How can a binder grip a surface where hydrophobic side chains lie among charged ones and exposed backbone? Covering carbon is generally favorable, but every polar group stripped of water needs compensation. That was the problem facing a nanobody at this site on phosphonopyruvate decarboxylase from Alcaligenaceae.

The target sequence was: MASEVSDGTAGNWSQDVYNALKSQGVTVVAFVPDGGMKEIIDLCLADKDMKTIPLTNESEGPTLLAGCWLGGAKGCLIMQSTGVGNIINTASMSEVCQFPLLALVSWRSSWAEGNRWQVPMGQRCQDYFKMAGFHTMRVSDVQDAGPSVAAAAEQAFNTLNGVGVFFSQRVMGVKRFLR

The starting nanobody was: QVQLVESGGGLVQAGGSLRLSCAVSGRTSSIDAMGWFRQAPGKEREFVAGIFWIIGYSYVADSAKGRFTISRDNAKNSVYLQMDSLKPEDTALYYCAAGTTAGLFNLQDRADYAYWGQGTQVTVSS

A model of the two together, with the target as the first chain:
Amino acid sequence: MASEVSDGTAGNWSQDVYNALKSQGVTVVAFVPDGGMKEIIDLCLADKDMKTIPLTNESEGPTLLAGCWLGGAKGCLIMQSTGVGNIINTASMSEVCQFPLLALVSWRSSWAEGNRWQVPMGQRCQDYFKMAGFHTMRVSDVQDAGPSVAAAAEQAFNTLNGVGVFFSQRVMGVKRFLR
Amino acid sequence: QVQLVESGGGLVQAGGSLRLSCAVSGRTSSIDAMGWFRQAPGKEREFVAGIFWIIGYSYVADSAKGRFTISRDNAKNSVYLQMDSLKPEDTALYYCAAGTTAGLFNLQDRADYAYWGQGTQVTVSS
């Protein structure tokens, strides 16, 4: 039986990220399930003032969050690095239409990756975001997670641009399968 | 249009386990999420656990985290609540609920659930 075993419980970086989203006024969180982001997703689900909703594919995120922004709500997309290729077309609309797009990305192939499917996009995902007009930030240490999300959110919502925050597996922990 | 029937409640000693079942019938294709709520005497109905139907992502309230597990069986149109390490404070009437909202859905918000079962009693003795 495969089970998720988290190595990254030292320090509460997920709480720090949630607090940053909350302090920046984020009330909509669109997510594709991800083991490294599970605690952040659960904290958002626990917040009755947030609408935390699943996506079947990351490509649904940019247009949903654009609609939320037009309706007066700040939103955030939680996704895997392999999903970056799925959203490039719709993500470029952030620049054209001047709506913010804040993305929190579980950055696969960043540290001790064991799944070769994750490697090609994991190694290139930030470059693709930059080509789509995004500013990108990397989080490689747990203490930087909250401040980076707060800074990313402030930039995205004030300059009406895309900002992607890429969380290294060093922060999220490496997924393991128990034998 | 959607009907929910709970079963599996009963009397159990503290530390014991129960498995609640919720049989779902009717227009099940419209379900976005299923939830379990409970109501102890003199208290308001509170969220226990929920599951987004299509993607299978589940969330368990802090009071039950690590002890309760929600799961689904789409072939049987059923949702289960496995309750382990039960405590006397888990004593309550447990309700299954189904959400079919067209808008943004909050898994914990009772108001977002349109359909409710009649409840099944769980009593945990010390």
């Amino acid at each position: 039986m495969a089970s998720e075993v988290s190595d990254g419980t030292a320090g509460n970086w997920s709480q720090d990220v949630y607090n940053a989203l909350k302090s920046q006024g984020v009330t909509v969180v669109a997510f594709v399930p991800d083991g490294g982001m599970k605690e952040i997703i659960d904290l958002c689900l626990a917040d009755k003032d947030m609408k935390t909703i699943p996506l079947t594919n990351e490509s649904e995120g940019p247009t949903l969050l654009a609609g939320c922004w037009l309706g007066g709500a700040k939103g955030c997309l939680i996704m895997q690095s392999t999903g970056v290729g799925n959203i490039i077309n719709t993500a470029s609309m952030s620049e054209v239409c001047q709506f913010p797009l804040l993305a929190l990305v579980s950055w696969r192939s960043s540290w001790a990756e064991g799944n070769r499917w994750q490697v090609p996009m994991g190694q290139r995902c930030q470059d693709y975001f930059k080509m789509a007009g995004f500013h990108t930030m990397r989080v490689s240490d747990v203490q930087d997670a909250g401040p980076s999300v707060a800074a990313a959110a402030e930039q995205a919502f004030n300059t009406l641009n895309g900002v992607g925050v890429f969380f290294s597996q060093r922060v999220m922990g490496v997924k393991r399968f128990l034998r | 249009q959607v009907q929910l029937v709970e079963s599996g409640g009963g009397l159990v000693q503290a530390g014991g386990s129960l498995r609640l079942s919720c049989a779902v019938s009717g227009r099940t294709s419209s379900i976005d999420a299923m939830g379990w709520f409970r109501q102890a005497p003199g208290k308001e109905r509170e969220f226990v656990a929920g599951i987004f139907w299509i993607i299978g992502y589940s969330y368990v309230a802090d009071s039950a985290k690590g002890r309760f597990t929600i799961s689904r069986d789409n072939a049987k149109n059923s949702v289960y609540l496995q309750m382990d390490s039960l405590k006397p404070e888990d004593t309550a009437l447990y309700y299954c609920a189904a959400g079919t909202t067209a808008g943004l859905f909050n898994l914990q918000d009772r108001a977002d659930y349109a359909y409710w079962g009649q409840g099944t009693q769980v009593t945990v003795s010390s």

All structures here were modeled, so every effect on binding is a prediction, not a measurement. Numbering runs sequentially along each chain rather than by an antibody scheme. Each trial mutated the best nanobody so far, the baseline.

We begin with D32Q/Q108S. Asp32 in CDR1 had no steady contact, while Gln108 in CDR3 hydrogen-bonded to the backbone of target Leu45 and Ala46 and rested against Ala46. The design ranked far higher and became the baseline. Ser108 kept the bond to target Leu45, Gln32 grazed target Ile53, and binder Leu107 settled onto Leu45. A shorter side chain may have let the loop sit closer, though either mutation could have been responsible.

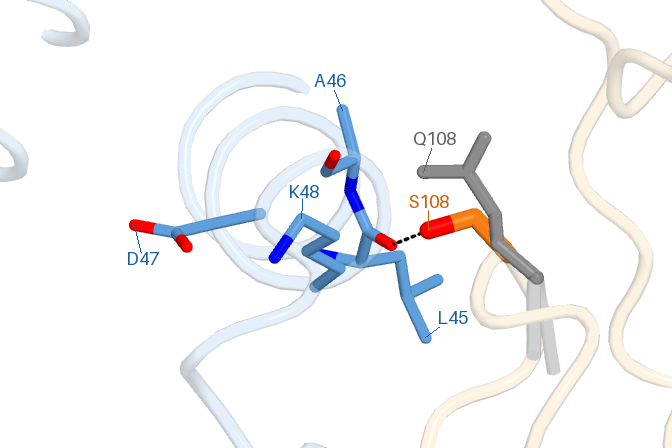
Q108S is shown with the old side chain gray, the new one orange, and target Leu45, Ala46, Asp47 and Lys48 blue. The close-ups each come from a single predicted structure, whose polar contacts are dashed; only those that persist from model to model count as bonds in the text.

Next came S58F/L107Q/D109A. Leu107 lay against target Leu45, while Ser58 and Asp109 only brushed target Lys38 and Lys48, respectively. This ranked far lower. Phe58 gained a backbone hydrogen bond to Lys38, but Gln107 scarcely reached Leu45, suggesting a cost to uncovering that hydrophobic side chain.

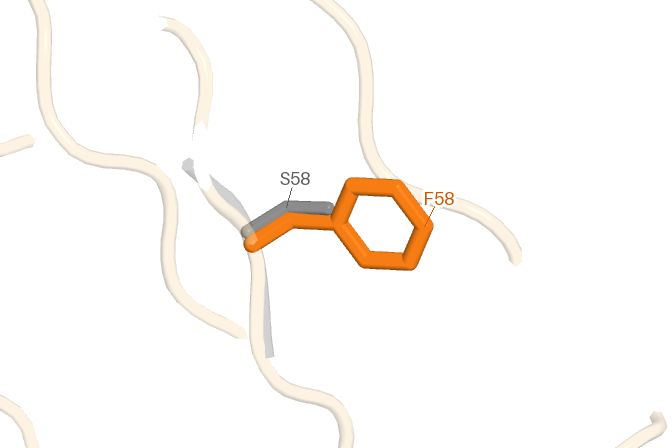
S58F appears with no target residue close enough to draw.

I54E/S58R changed two CDR2 residues: Ile54, without a steady contact, and Ser58, at the edge of target Lys38. The ranking was about the same, and the baseline stayed. Glu54 found no partner and Arg58 merely skimmed Lys38, so both charges probably remained in water.

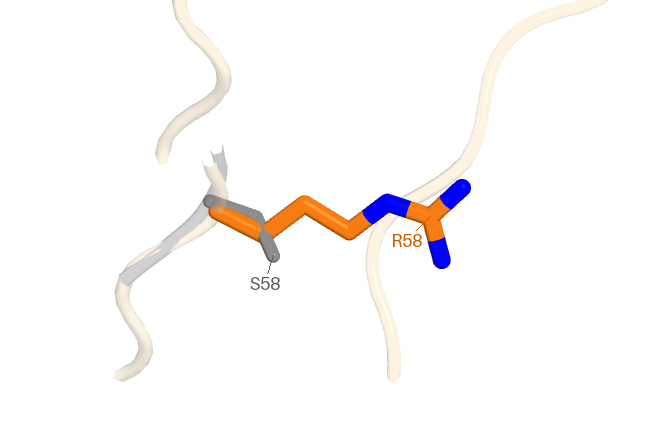
S58R is drawn without any target residue in range.

In F52L/S108N, the binder exchanged Phe52, which covered target Leu45 and Pro54, and Ser108, bonded to the Leu45 backbone. It ranked far lower, with no reliable placement on the target. Leucine may have been a poor substitute for the broad aromatic face, but there were no trustworthy contacts to check.

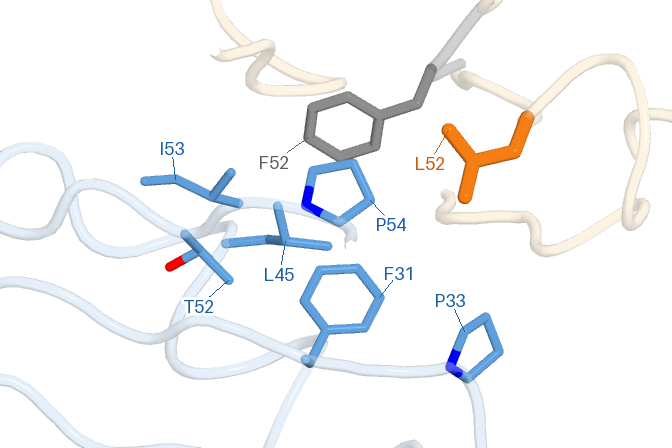
F52L is shown among target Phe31, Leu45, Ile53 and Pro54.

S58R/D109G replaced the serine and aspartate that brushed target Lys38 and Lys48. This pair ranked higher and was carried forward. Neither new residue held a steady contact, but binder Phe52 added target Ile53 and binder Asn106 leaned onto Lys48, while contacts with target Pro33 and Asp47 were lost. Glycine may have let CDR3 relax, although it was never tested alone and the contacts offered no clear explanation.

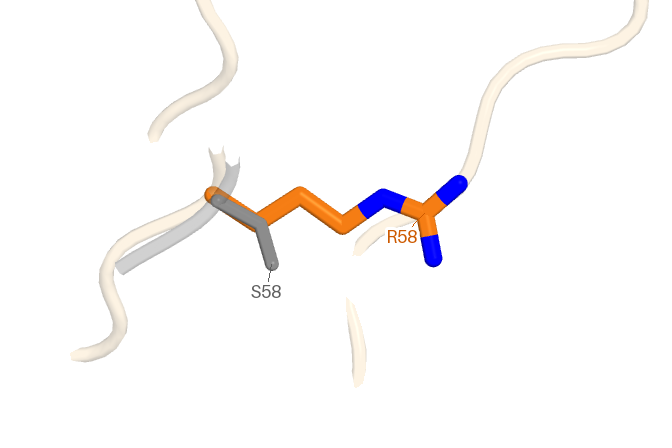
S58R is shown, with the target too distant to include.

Then came F52Y/S108Q. Phe52 now touched target Leu45, Ile53 and Pro54, and Ser108 met target Ala46 and the Leu45 backbone. The result ranked far lower. Tyr52 hydrogen-bonded to the backbone of target Thr52, and Gln108 to that of Leu45 and Ala46. However, binder Phe105 lost its own backbone bond to Thr52, and binder Leu104 left target Cys68. The added hydroxyl may have displaced an existing partner, so a new hydrogen bond need not be a net gain.

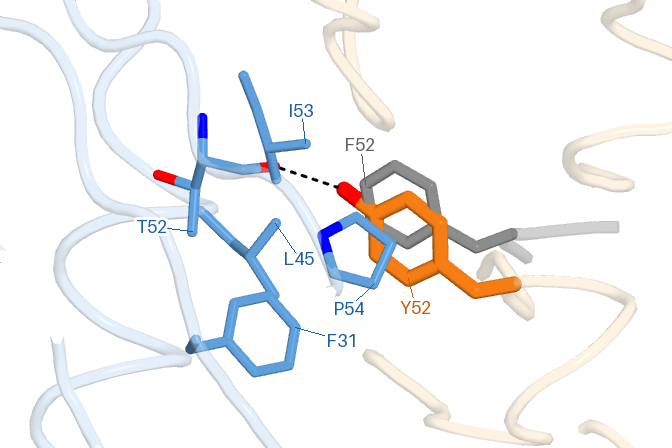
F52Y appears beside target Leu45, Thr52, Ile53 and Pro54.

F52M/L104V altered that same phenylalanine along with Leu104, which nestled against target Val28, Lys51 and Cys68. It ranked far lower, and its pose was uncertain. Methionine is more flexible than a ring and valine shorter than leucine, so hydrophobicity without matching shape was perhaps insufficient.

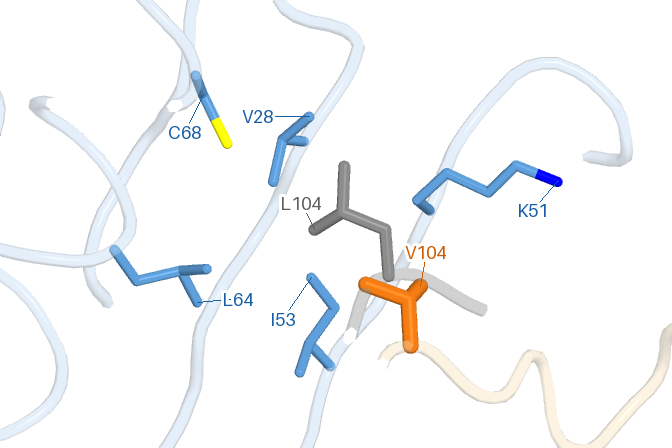
L104V is shown with target Val28, Lys51, Ile53 and Cys68.

F52I/Y57T paired the ring over target Leu45 and Pro54 with binder Tyr57. That tyrosine lay against target Phe31, Pro33, Ile41 and Leu45 and hydrogen-bonded to target Asp42. The variant ranked far lower, without a dependable pose. Smaller, branched side chains probably could not span the patch that the rings had covered.

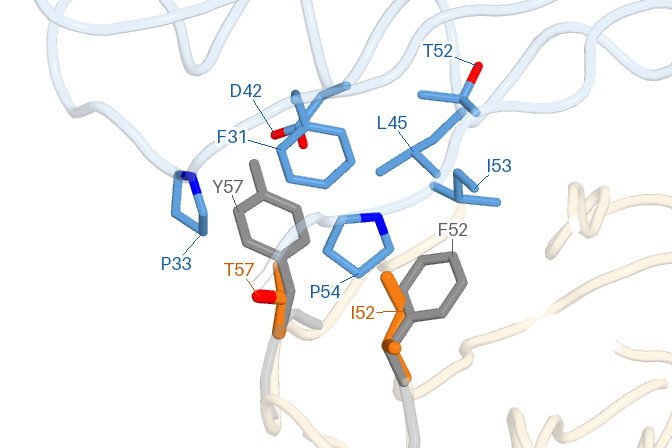
F52I/Y57T is laid onto the baseline pose near target Phe31, Asp42, Leu45 and Pro54.

With F52K/L107I, both mutations fell on residues touching target Leu45. The ranking was far lower, and no convincing complex emerged. Burying a lysine charge against hydrophobic surface was a plausible penalty, though isoleucine's different branching could also have mattered.

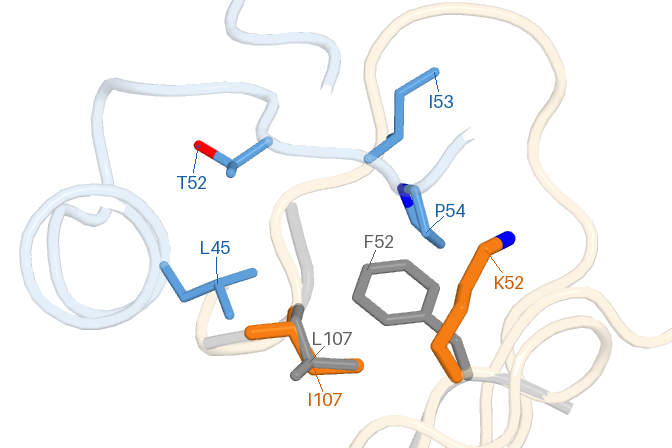
F52K/L107I is overlaid on the baseline pose beside target Leu45 and Pro54.

Y57F/N106E removed the tyrosine hydroxyl near target Asp42 and replaced Asn106, which hydrogen-bonded to the backbone of target Lys48 and Met50. This trial ranked far lower and left the pose unresolved. Neither new side chain ordinarily donates a hydrogen bond, and the loss of the Asp42 bond or a negative charge near backbone carbonyls may have hurt.

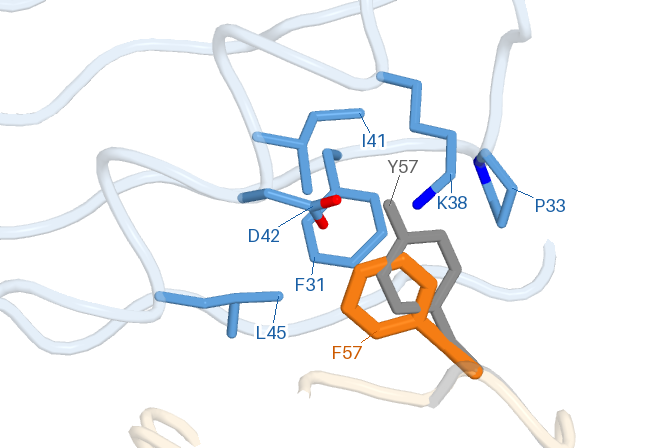
Y57F is placed on the baseline pose among target Phe31, Ile41, Asp42 and Leu45.

Y57I/G103Y/L104Y changed the tyrosine by target Asp42, a glycine grazing target Ile53, and the leucine against target Val28, Lys51 and Cys68. It ranked far lower, with no credible placement. The new CDR3 rings may have crowded the interface just as CDR2 lost a ring that fitted.

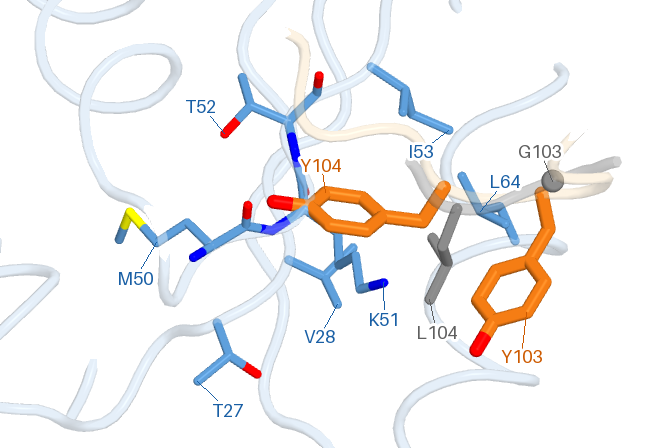
G103Y/L104Y is superimposed on the baseline pose near target Val28, Lys51 and Ile53.

Now consider I55V/N106L/S108I. Ile55 touched target Pro54 and Thr56, Asn106 bonded to the target backbone at Lys48 and Met50, and Ser108 did so at Leu45. The combination ranked higher and became the baseline. Val55 met target Pro33 and Pro54, Leu106 lay along target Lys48 and Lys51, and Ile108 covered target Ala46 and Lys48. The old hydrogen bonds went, as did binder Phe105's bond to target Thr52 and binder Asp112's salt bridge to Lys51. Lysine has a long hydrocarbon stem, and covering such stems may have repaid those losses, though no mutation was isolated.

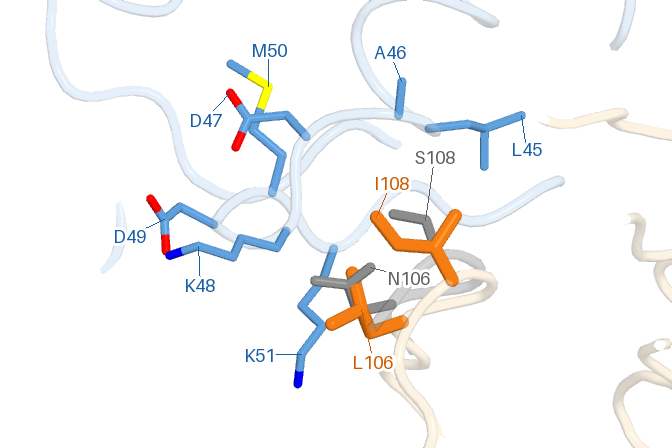
N106L/S108I is shown along target Leu45, Ala46, Lys48 and Lys51.

R58P/L106N/L107R followed. Arg58 skimmed target Lys38, Leu106 covered target Lys48 and Lys51, and Leu107 rested on target Leu45. This design ranked far lower. Asn106 touched Lys48 without recovering its backbone bonds, Arg107 left Leu45 to graze target Lys51 and Thr52, and Pro58 hardly reached target Asp42. Lost hydrophobic contact was a likely cause, and proline may also have disturbed binder Tyr59, which slipped off target Ala46.

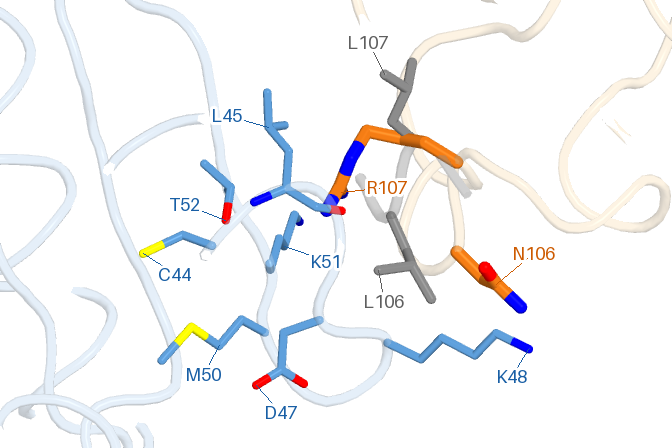
L106N/L107R appears with target Leu45, Lys48, Lys51 and Thr52.

Y57L/R58W replaced the tyrosine spanning target Phe31, Pro33, Ile41, Asp42 and Leu45, plus the arginine near target Lys38. It ranked far lower and could not be placed reliably. Leucine offered neither ring nor hydroxyl, and a tryptophan next door apparently did not compensate.

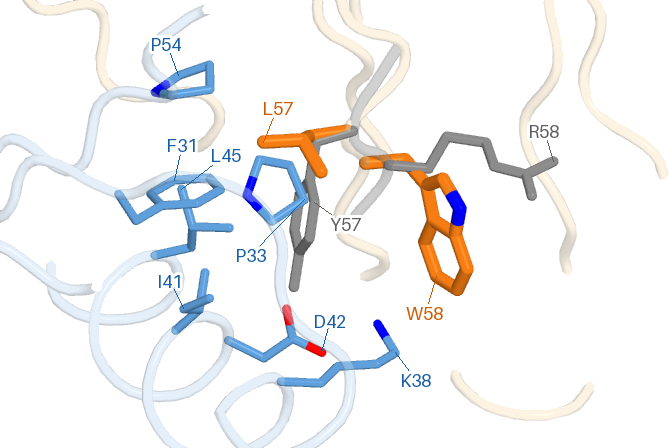
Y57L/R58W is laid onto the baseline pose by target Phe31, Lys38, Asp42 and Leu45.

In F52S/Y57D, both rings flanking target Leu45 were exchanged. The pair ranked far lower, with no settled pose. Small polar residues presumably left the hydrophobic patch bare, and Asp57 may have been repelled by target Asp42.

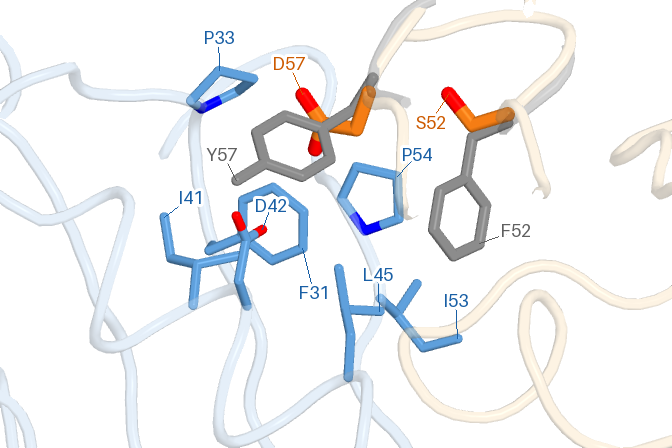
F52S/Y57D is overlaid on the baseline pose with target Phe31, Asp42, Leu45 and Pro54.

F52K/F105I/L106Q involved Phe52 on target Leu45 and Pro54, Phe105 lightly touching target Lys51 through Ile53, and Leu106 on the target lysines. The ranking came out far lower, and the geometry was uncertain. Putting polar groups at hydrophobic contacts in both loops was a possible reason.

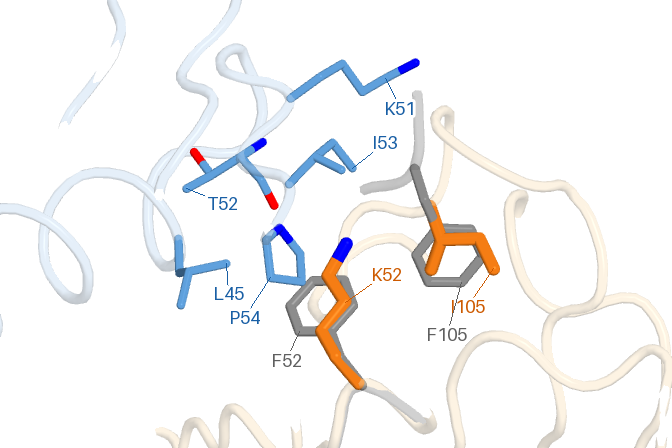
F52K/F105I is set on the baseline pose near target Leu45, Lys51, Ile53 and Pro54.

V55F/Y59K changed Val55, against target Pro33 and Pro54, and Tyr59, against target Asp42, Leu45 and Ala46. It ranked far lower and yielded no trustworthy pose. Phenylalanine may have been too bulky beside the prolines, or lysine unable to replace a flat ring on the helix.

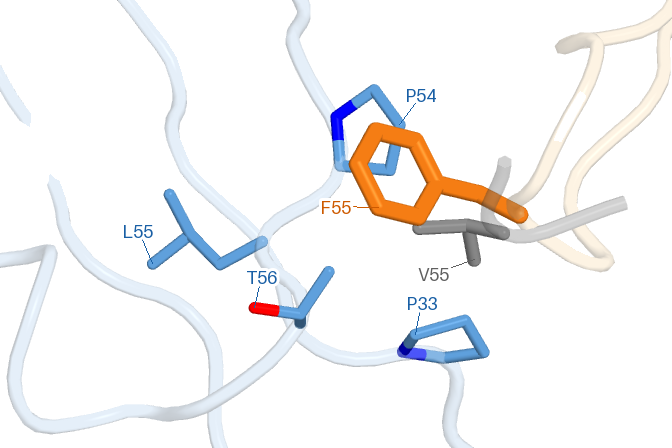
V55F is superimposed on the baseline pose beside target Pro33, Pro54 and Thr56.

The best design overall therefore carried D32Q/I55V/S58R/N106L/Q108I/D109G. It ranked far higher than the start, with a confidently predicted interface.

Its sequence was: QVQLVESGGGLVQAGGSLRLSCAVSGRTSSIQAMGWFRQAPGKEREFVAGIFWIVGYRYVADSAKGRFTISRDNAKNSVYLQMDSLKPEDTALYYCAAGTTAGLFLLIGRADYAYWGQGTQVTVSS

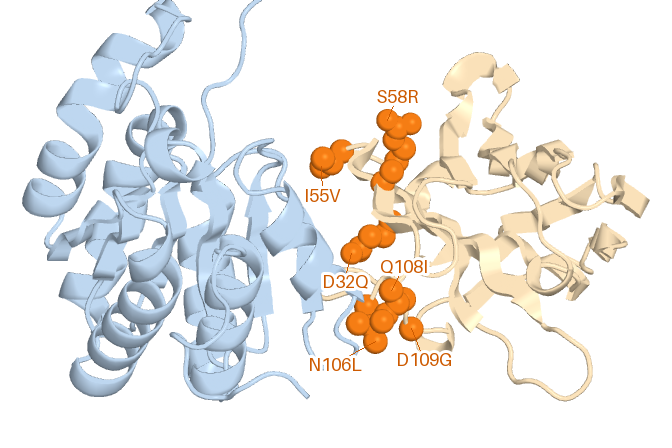
The final complex is shown with the target pale blue, the binder pale orange, and side chains differing from the start as orange spheres.

So what did this target want? In CDR2, the predictions favored aromatic rings around target Leu45: Phe52 reaching target Pro54, Tyr57 covering the patch around target Phe31 while bonding to Asp42, and Tyr59 along the helix. A compact aliphatic residue at binder position 55 suited the target prolines. In CDR3, they favored aliphatic side chains: Leu104 by target Val28 and Ile53, Leu107 on target Leu45, and Leu106 and Ile108 over the target's lysines and Ala46. Binder positions 58 and 109 made little contact and accommodated arginine and glycine.

The predictions disfavored designs that replaced Phe52 or Tyr57, resized Leu104, or made binder position 107 polar. Because mutations always came in groups, these were patterns rather than isolated effects. Across them, well-fitted hydrophobic contact appeared to matter more for predicted binding than extra hydrogen bonds.